Designing a nanobody against translation initiation factor IF-1

Our target was translation initiation factor IF-1 from Actinomycetes, with this sequence: MAKEGAIEVEGRIIEPLPNAMFRVELDNGHKVLAHISGKMRQHYIRILPEDRVVVELSPYDLTRGRIVYRYK

Our starting binder was this nanobody, numbered sequentially along the chain rather than by an antibody scheme: QVQLQESGGGLVEAGGSLRLSCLGSGLFSGLFAMGWFRQAPGKEREFVASIFPSPGSTNYADSVKGRFTISRDNAKNTVYLQMSSLKPEDTAVYYCAGAKDDRAAVWGQGTQVTVSS

A model of the two together, with the target as the first chain:
Amino acid sequence: MAKEGAIEVEGRIIEPLPNAMFRVELDNGHKVLAHISGKMRQHYIRILPEDRVVVELSPYDLTRGRIVYRYK
Amino acid sequence: QVQLQESGGGLVEAGGSLRLSCLGSGLFSGLFAMGWFRQAPGKEREFVASIFPSPGSTNYADSVKGRFTISRDNAKNTVYLQMSSLKPEDTAVYYCAGAKDDRAAVWGQGTQVTVSS
């Protein structure tokens, strides 16, 4: 999991998927499959379609990211 | 649909340079996230570089920063990896990969790069 130098991009939640995963459309049009961060799971953050989020992109898997923030 | 084919590999002396090319055999758009990966014999495949669509961000593995540059030319359906200051440790099969969404990435068949001392 890349921590240093990671690219964070804003996007919107398209739909929830099994196993705490979400399909996210980034502001650049690219779509990724992202898991919610452990911290957000610990705080029972509910994520709904159209929510604005920040996704930390994986350079190692071009299709994946991690949701690290949800805007109110 | 999209197929990727790498070229430009070969034998080069340490300190030398090579440019790898990754040609899409169909039209691929600037919406593809593209990357280069490499695998040396007996090792796991590792990330080398990636380039995402607009805002066009690039990423590099620490081991290649400052020596390798990824770029894309959408008019030619081509992604490049410019490699400089090559080291024997860079010897590997280099693979190009692309993805336009959260589905599985498309991979090329690889091109061998061998760096001799």

Everything said here about structures and binding comes from computational prediction, and none of it was measured.

Round 1. When introduced together into the starting design, our first reference, Leu31Phe and Phe52Trp impaired predicted binding. The binder's Leu31, in CDR1, had only grazed target Asn28 and His30, while Phe52, in CDR2, had packed against target His30 and Leu57. The variant could not be placed confidently on the target. Both side chains grew, so crowding around His30 was plausible, but we could not tell which was responsible.

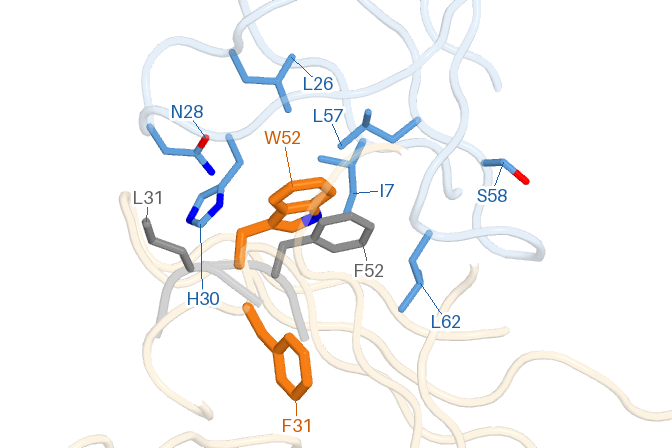
Leu31Phe and Phe52Trp near target Asn28, His30 and Leu57, with old side chains in gray, new ones in orange and target residues in blue. Here and below, any dashes link polar atoms that lie close in one sampled model; some don't hold up in repeat predictions, and the text doesn't count them.

Round 2. The Asp101Thr variant's predicted affinity, compared with that of the reference, was much lower. This CDR3 aspartate had made only marginal contact with target His30, Lys31 and Thr63, yet with threonine there was no reliable pose. Perhaps the negative charge near Lys31 mattered more than those light contacts suggested.

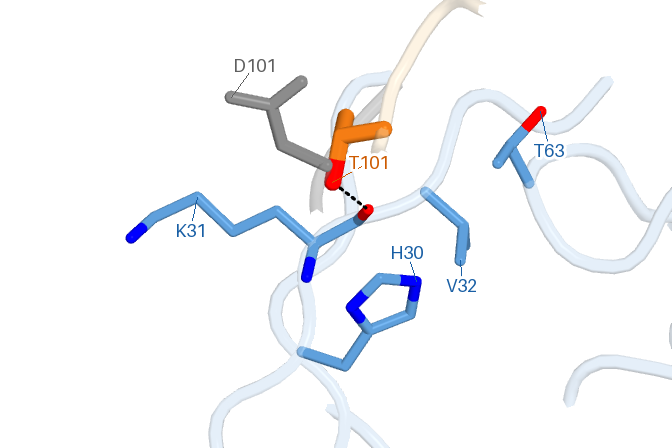
Asp101Thr beside target His30, Lys31 and Thr63.

Round 3. When the binder carried Pro53Arg, its predicted affinity fell. The CDR2 proline had brushed target Asn28 and His30, and the arginine variant gave no dependable placement. Proline restricts the backbone, so it may have helped shape the loop that presents its neighbour, Phe52.

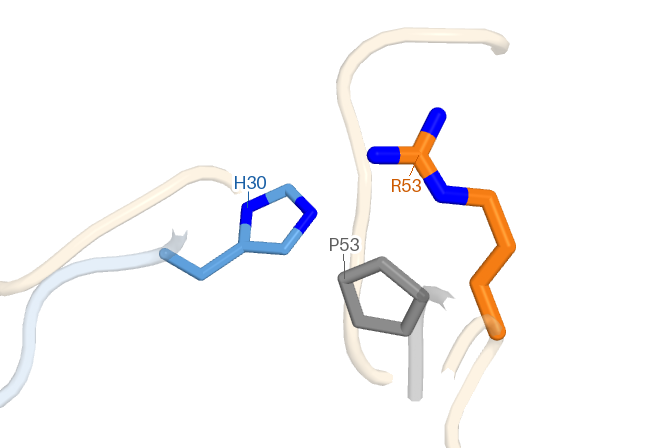
Pro53Arg next to target His30.

Round 4. Introducing Ala33Leu into CDR1 impaired modelled binding. The alanine had rested against target His30, and with leucine the binder's position became uncertain. An alanine that already touches the target may leave little room for anything longer.

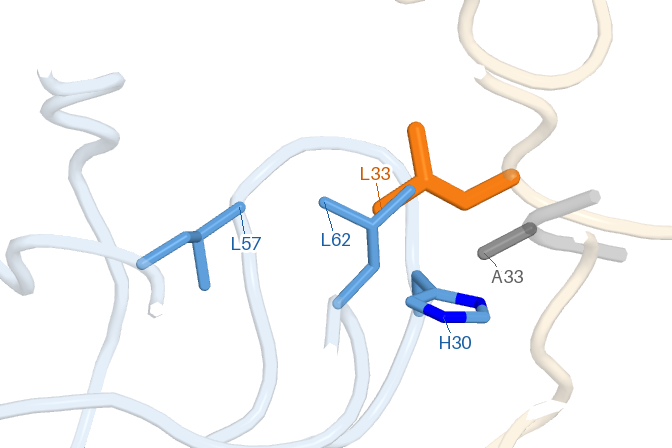
Ala33Leu with target His30, Leu57 and Leu62.

Round 5. With Ser57Gly and Thr58Tyr, both in CDR2, the affinity appeared lower in the prediction than that of the reference. The binder's Ser57 had packed against target Ile7, which Thr58 only skimmed, and no trustworthy complex emerged after the change. Glycine removed a contacting side chain and tyrosine added bulk beside it, so either could have been costly.

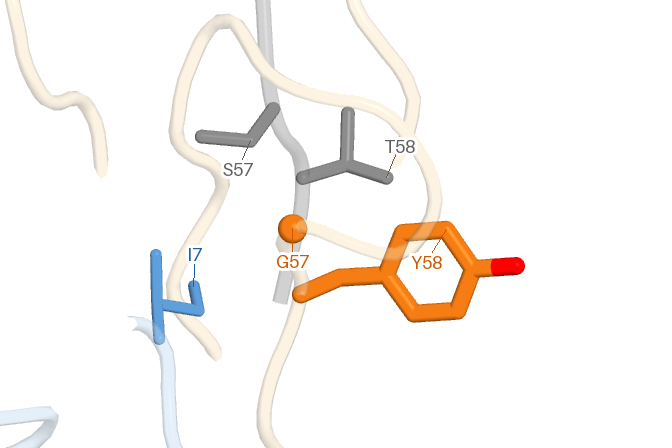
Ser57Gly and Thr58Tyr beside target Ile7.

Round 6. When the binder carried Ala33Phe, its computed affinity fell sharply. The alanine's fit against target His30 again gave way to an uncertain pose. Leucine had done badly and the larger phenylalanine did worse, which suggested a tight space. The starting design remained the reference.

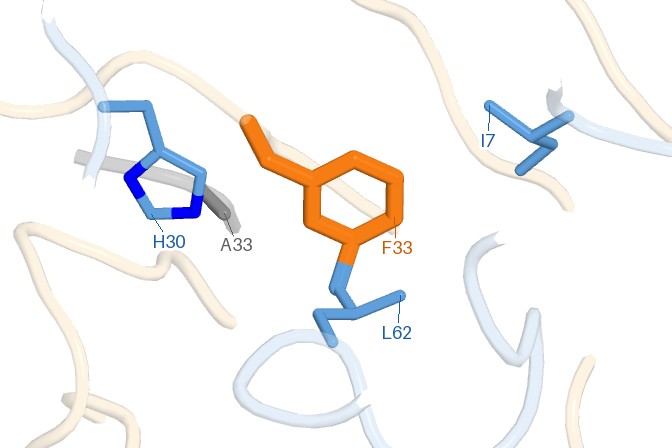
Ala33Phe among target Ile7, His30 and Leu62.

Round 7. Introduced together, Ser50Phe and Asp102Tyr greatly improved predicted binding, and this variant became the reference. In CDR2, Ser50 had scarcely reached target Pro59 and Leu62, whereas phenylalanine packed against Ile7 and Leu62, two hydrophobic side chains well suited to its ring. In CDR3, Asp102 had lain against target Arg23, Val32 and Leu33, with a salt bridge to Arg23 and a backbone-to-backbone hydrogen bond to Lys31. Tyrosine gave up both polar links but packed against all four of these strand residues.

The whole pose shifted as well. The binder's framework residues Phe37 and Phe47 gained contact with target Leu62 and Ile7, respectively, and Phe52 reached target Asn28. Meanwhile, Phe47 lost target Tyr60, and the binder's Asn59 lost target Pro59. Broader nonpolar packing probably outweighed the lost bonds, although we could not divide the credit between the two substitutions.

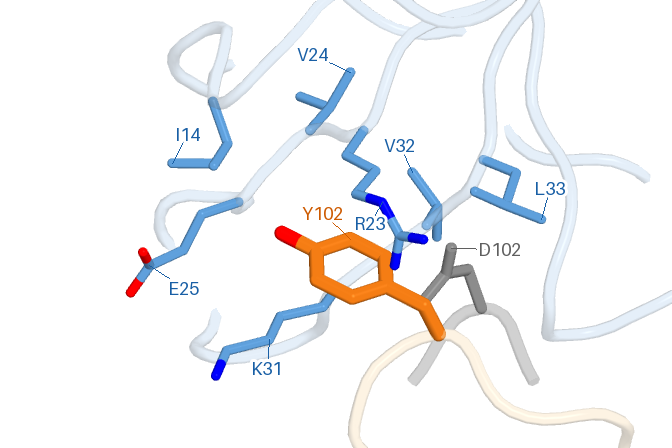
Asp102Tyr with target Arg23, Lys31, Val32 and Leu33.

Round 8. The variant with Ser54Lys and Tyr102Arg had a far lower predicted affinity than the new reference. Ser54, in CDR2, had packed against target Asn28 and hydrogen-bonded to its backbone through both side chain and main chain. Tyr102 had covered the patch around target Arg23 and Lys31. No convincing pose remained. Arginine near two basic residues might well have been repelled, though the lysine could also have contributed.

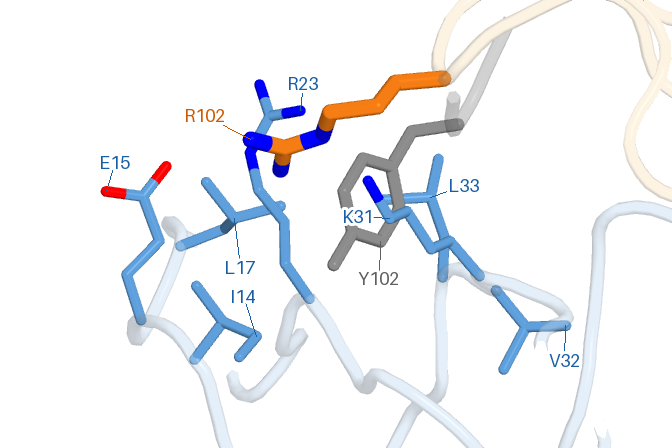
Tyr102Arg, laid onto the earlier design's pose, near target Arg23, Lys31, Val32 and Leu33.

Round 9. When the binder carried Phe50Ser and Phe52Tyr, its expected affinity dropped steeply. Phe50 had leaned on target Ile7 and Leu62, and Phe52 on target Asn28, His30 and Leu57, but the variant could not be positioned reliably. We had removed one ring and added a hydroxyl to another, and either might have spoiled the packing.

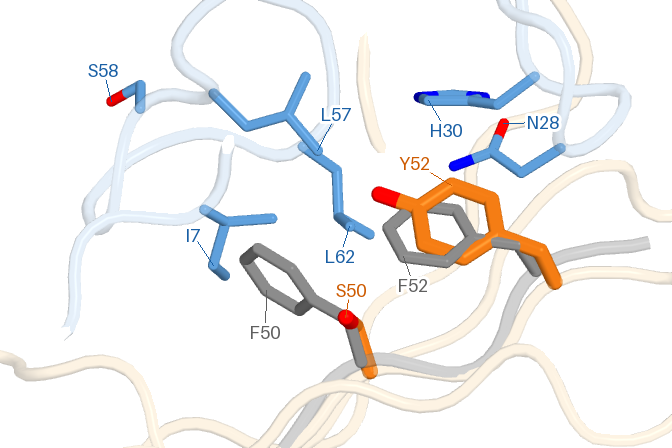
Phe50Ser and Phe52Tyr, laid onto the earlier design's pose, with target Ile7, His30, Leu57 and Leu62.

Round 10. Introduced alone, Phe52His severely impaired predicted binding. The phenylalanine's contacts with target Asn28, His30 and Leu57 had no dependable counterpart in the variant. Histidine is also aromatic, but it is smaller and more polar, so a ring alone did not seem to be enough beside Leu57.

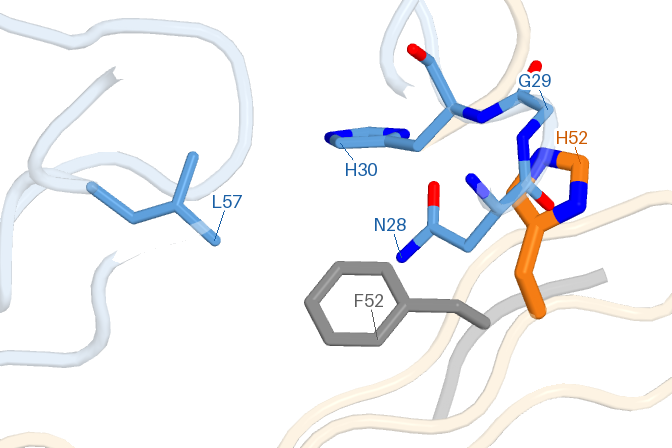
Phe52His facing target Asn28, His30 and Leu57.

Round 11. With Met34Ile and Pro53Gln, the modelled affinity was much lower than that of the reference. Met34, in CDR1, had hardly touched target Leu62, while Pro53 by now sat against target Gly29 and His30. The variant's placement was doubtful. This second loss of the proline fitted a role in shaping CDR2, but the isoleucine might also have disturbed the nanobody's own core.

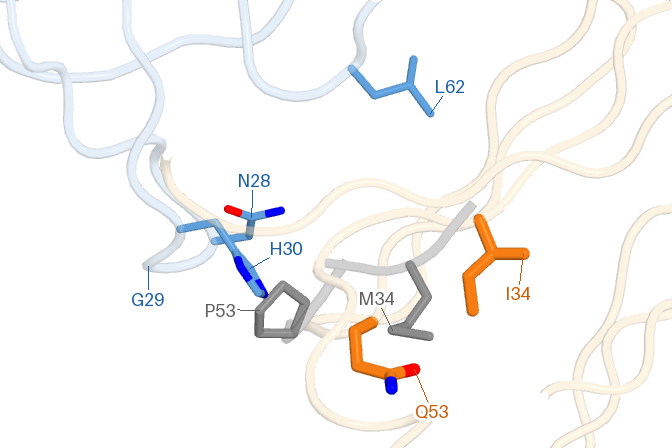
Met34Ile and Pro53Gln with target Gly29, His30 and Leu62.

Round 12. When the binder carried Ser54Glu, its predicted affinity rose, and we carried this variant forward as the reference. Glutamate kept the packing and the backbone-to-backbone hydrogen bond with target Asn28, but lost the serine side chain's hydrogen bond. Farther away, the binder's Phe47 gained a backbone-to-backbone hydrogen bond with target Pro59. The glutamate formed no salt bridge, and its own contacts did not explain the gain. A small adjustment of the whole interface may have been responsible.

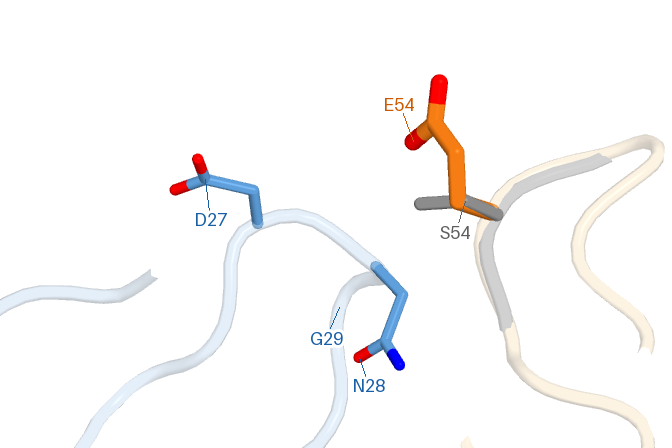
Ser54Glu beside target Asp27, Asn28 and Gly29.

Round 13. Introducing Gly98Lys and Tyr102Ile greatly weakened predicted binding. Gly98, at the base of CDR3, had only just reached target Leu62, while Tyr102 now spanned target Arg23, Val24, Lys31, Val32 and Leu33. We obtained no reliable pose. Isoleucine may have covered too little of that patch, or lysine may not have fitted where glycine had been.

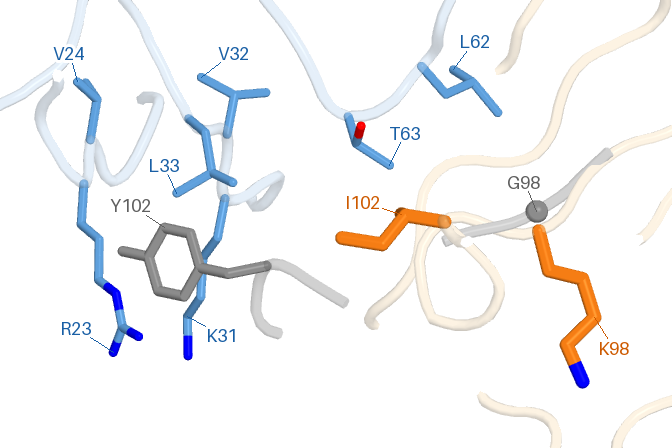
Gly98Lys and Tyr102Ile, laid onto the earlier design's pose, with target Arg23, Lys31, Leu33 and Leu62.

Round 14. The variant with Phe50Ser and Glu54Gly appeared, in the prediction, to have far less affinity than the reference. Phe50 had packed against target Ile7 and Leu62, and Glu54 had held target Asn28, but without them the pose was uncertain. Both returns to Ser50 had now gone badly, consistent with a need for the ring. Each came with another substitution, however, and here glycine could have loosened the loop.

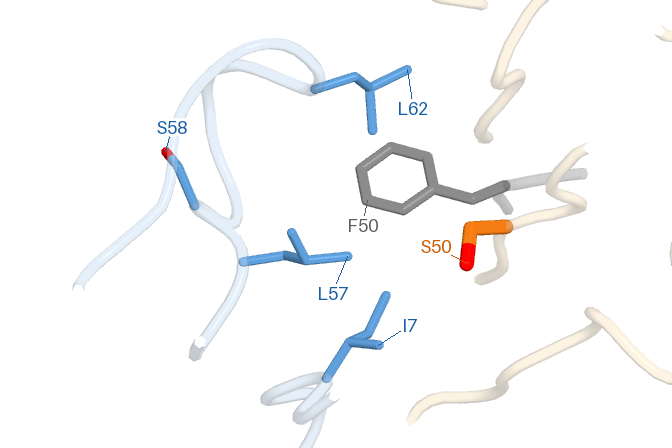
Phe50Ser near target Ile7, Leu57 and Leu62.

Round 15. When the binder carried Arg103Leu, its computed affinity fell a long way. This CDR3 arginine had made only glancing contact with target Thr63, and the leucine variant found no convincing position. So light a contact did not explain so large a loss.

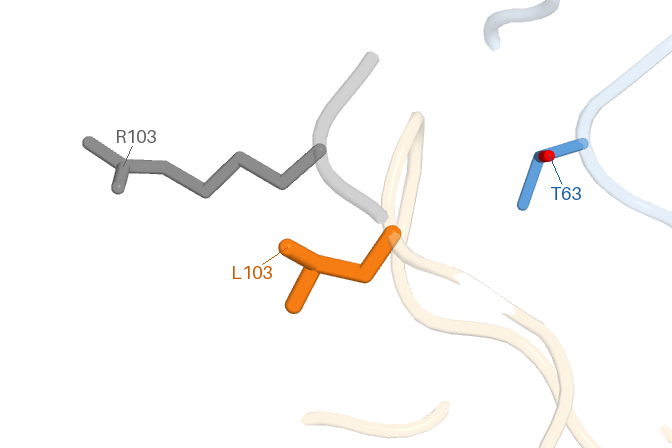
Arg103Leu beside target Thr63.

Round 16. Introduced by itself, Tyr102Val strongly impaired modelled binding. Tyrosine had lain across target Arg23, Val24, Lys31, Val32 and Leu33, and valine left the complex poorly defined. This time the effect belonged to position 102 alone. A short hydrophobic side chain probably could not replace a broad ring, which can pack against both nonpolar residues and the long stems of arginine and lysine.

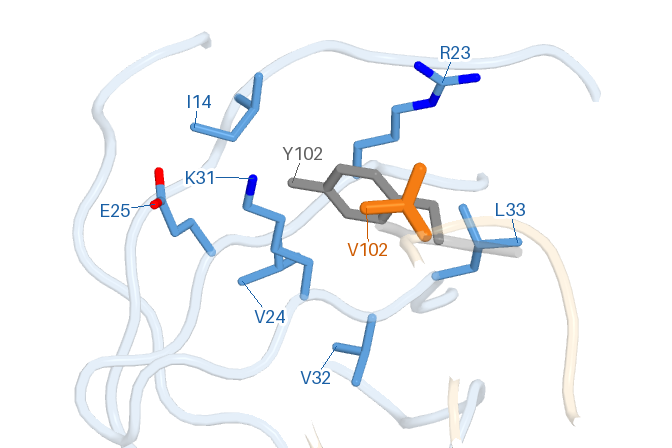
Tyr102Val, laid onto the earlier design's pose, with target Arg23, Val24, Lys31, Val32 and Leu33.

Round 17. The Phe52Asn variant's predicted affinity was far below that of the reference. A small amide replaced the ring that had met target Asn28, His30 and Leu57, and the pose could no longer be trusted. Together with histidine, and less directly with tyrosine and tryptophan, this pointed to a preference for a nonpolar ring of phenylalanine's size.

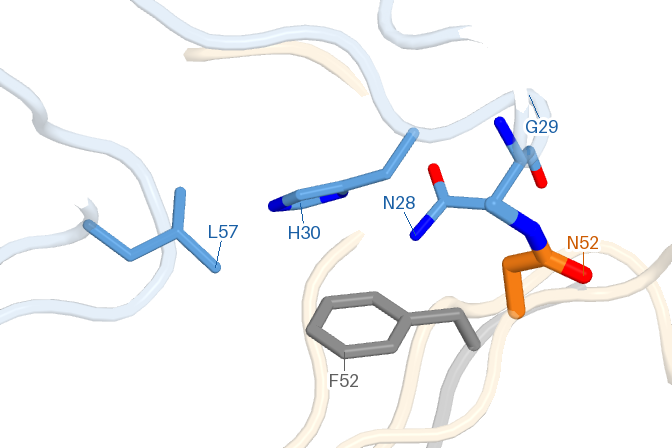
Phe52Asn near target Asn28, His30 and Leu57.

Round 18. When the binder carried Ala105Phe, its expected affinity dropped sharply. The CDR3 alanine had barely met target Thr63, and the phenylalanine variant had no dependable placement. The ring may have crowded that target loop or reshaped CDR3, but the contacts could not settle this.

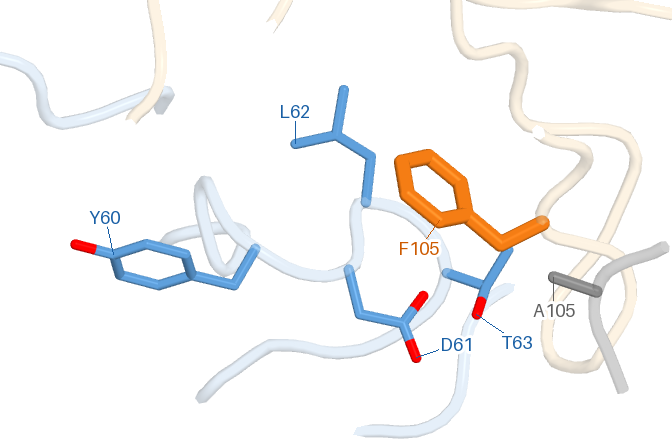
Ala105Phe beside target Tyr60, Asp61, Leu62 and Thr63.

Round 19. Introducing Asp101Arg greatly impaired predicted binding. In this reference, the aspartate formed a salt bridge with target Lys31, and with arginine we had no reliable pose. Reversing the charge presumably turned attraction into repulsion. Neutral threonine had also done badly in round 2, so the acid itself seemed to matter.

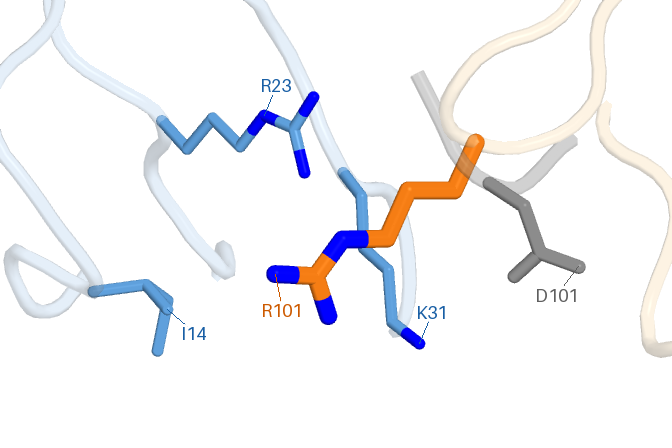
Asp101Arg, laid onto the earlier design's pose, near target Arg23 and Lys31.

The best design overall came from round 12 and carried Ser50Phe, Ser54Glu and Asp102Tyr. It was predicted to bind far better than the starting design, although its modelled interface was only moderately confident. Its sequence was: QVQLQESGGGLVEAGGSLRLSCLGSGLFSGLFAMGWFRQAPGKEREFVAFIFPEPGSTNYADSVKGRFTISRDNAKNTVYLQMSSLKPEDTAVYYCAGAKDYRAAVWGQGTQVTVSS

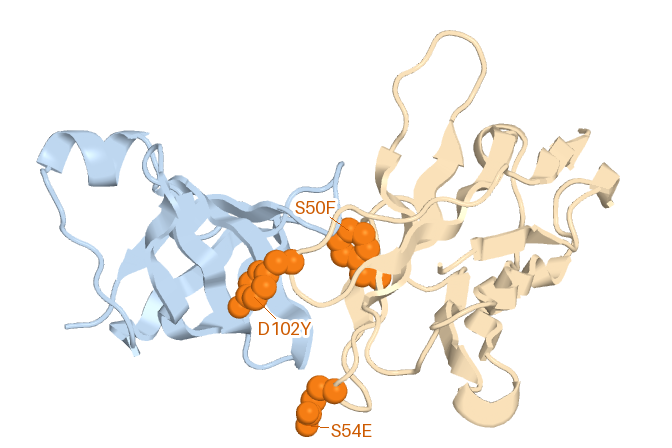
The whole final complex, with the target in pale blue, the binder in pale orange and the side chains that differ from the start as orange spheres.

So what did this target want from a binder? Above all, the predictions favored aromatic packing. The binder's Phe50 and framework Phe37 and Phe47 together covered target Ile7, Pro59, Tyr60 and Leu62, with the binder's Asn59 also against Ile7. Phe52 supplied a nonpolar ring for target Asn28, His30 and Leu57, and Tyr102 a broad one for target Arg23, Val24 and Lys31 to Leu33. The evidence was most direct at binder positions 52 and 102, since Phe50 was never changed alone and the framework rings were never varied.

Around those rings, the predictions favored a small residue at binder position 33 against target His30, proline at 53 against target Gly29, glutamate at 54 beside target Asn28, and an acid at 101 to pair with target Lys31. They argued against bulk at binder positions 33 and 105, smaller polar residues at 52, a short side chain at 102, and positive charge at 101 and possibly 102. They also warned against treating a light contact as a free position, since even replacing the binder's Arg103 with leucine carried a large predicted cost.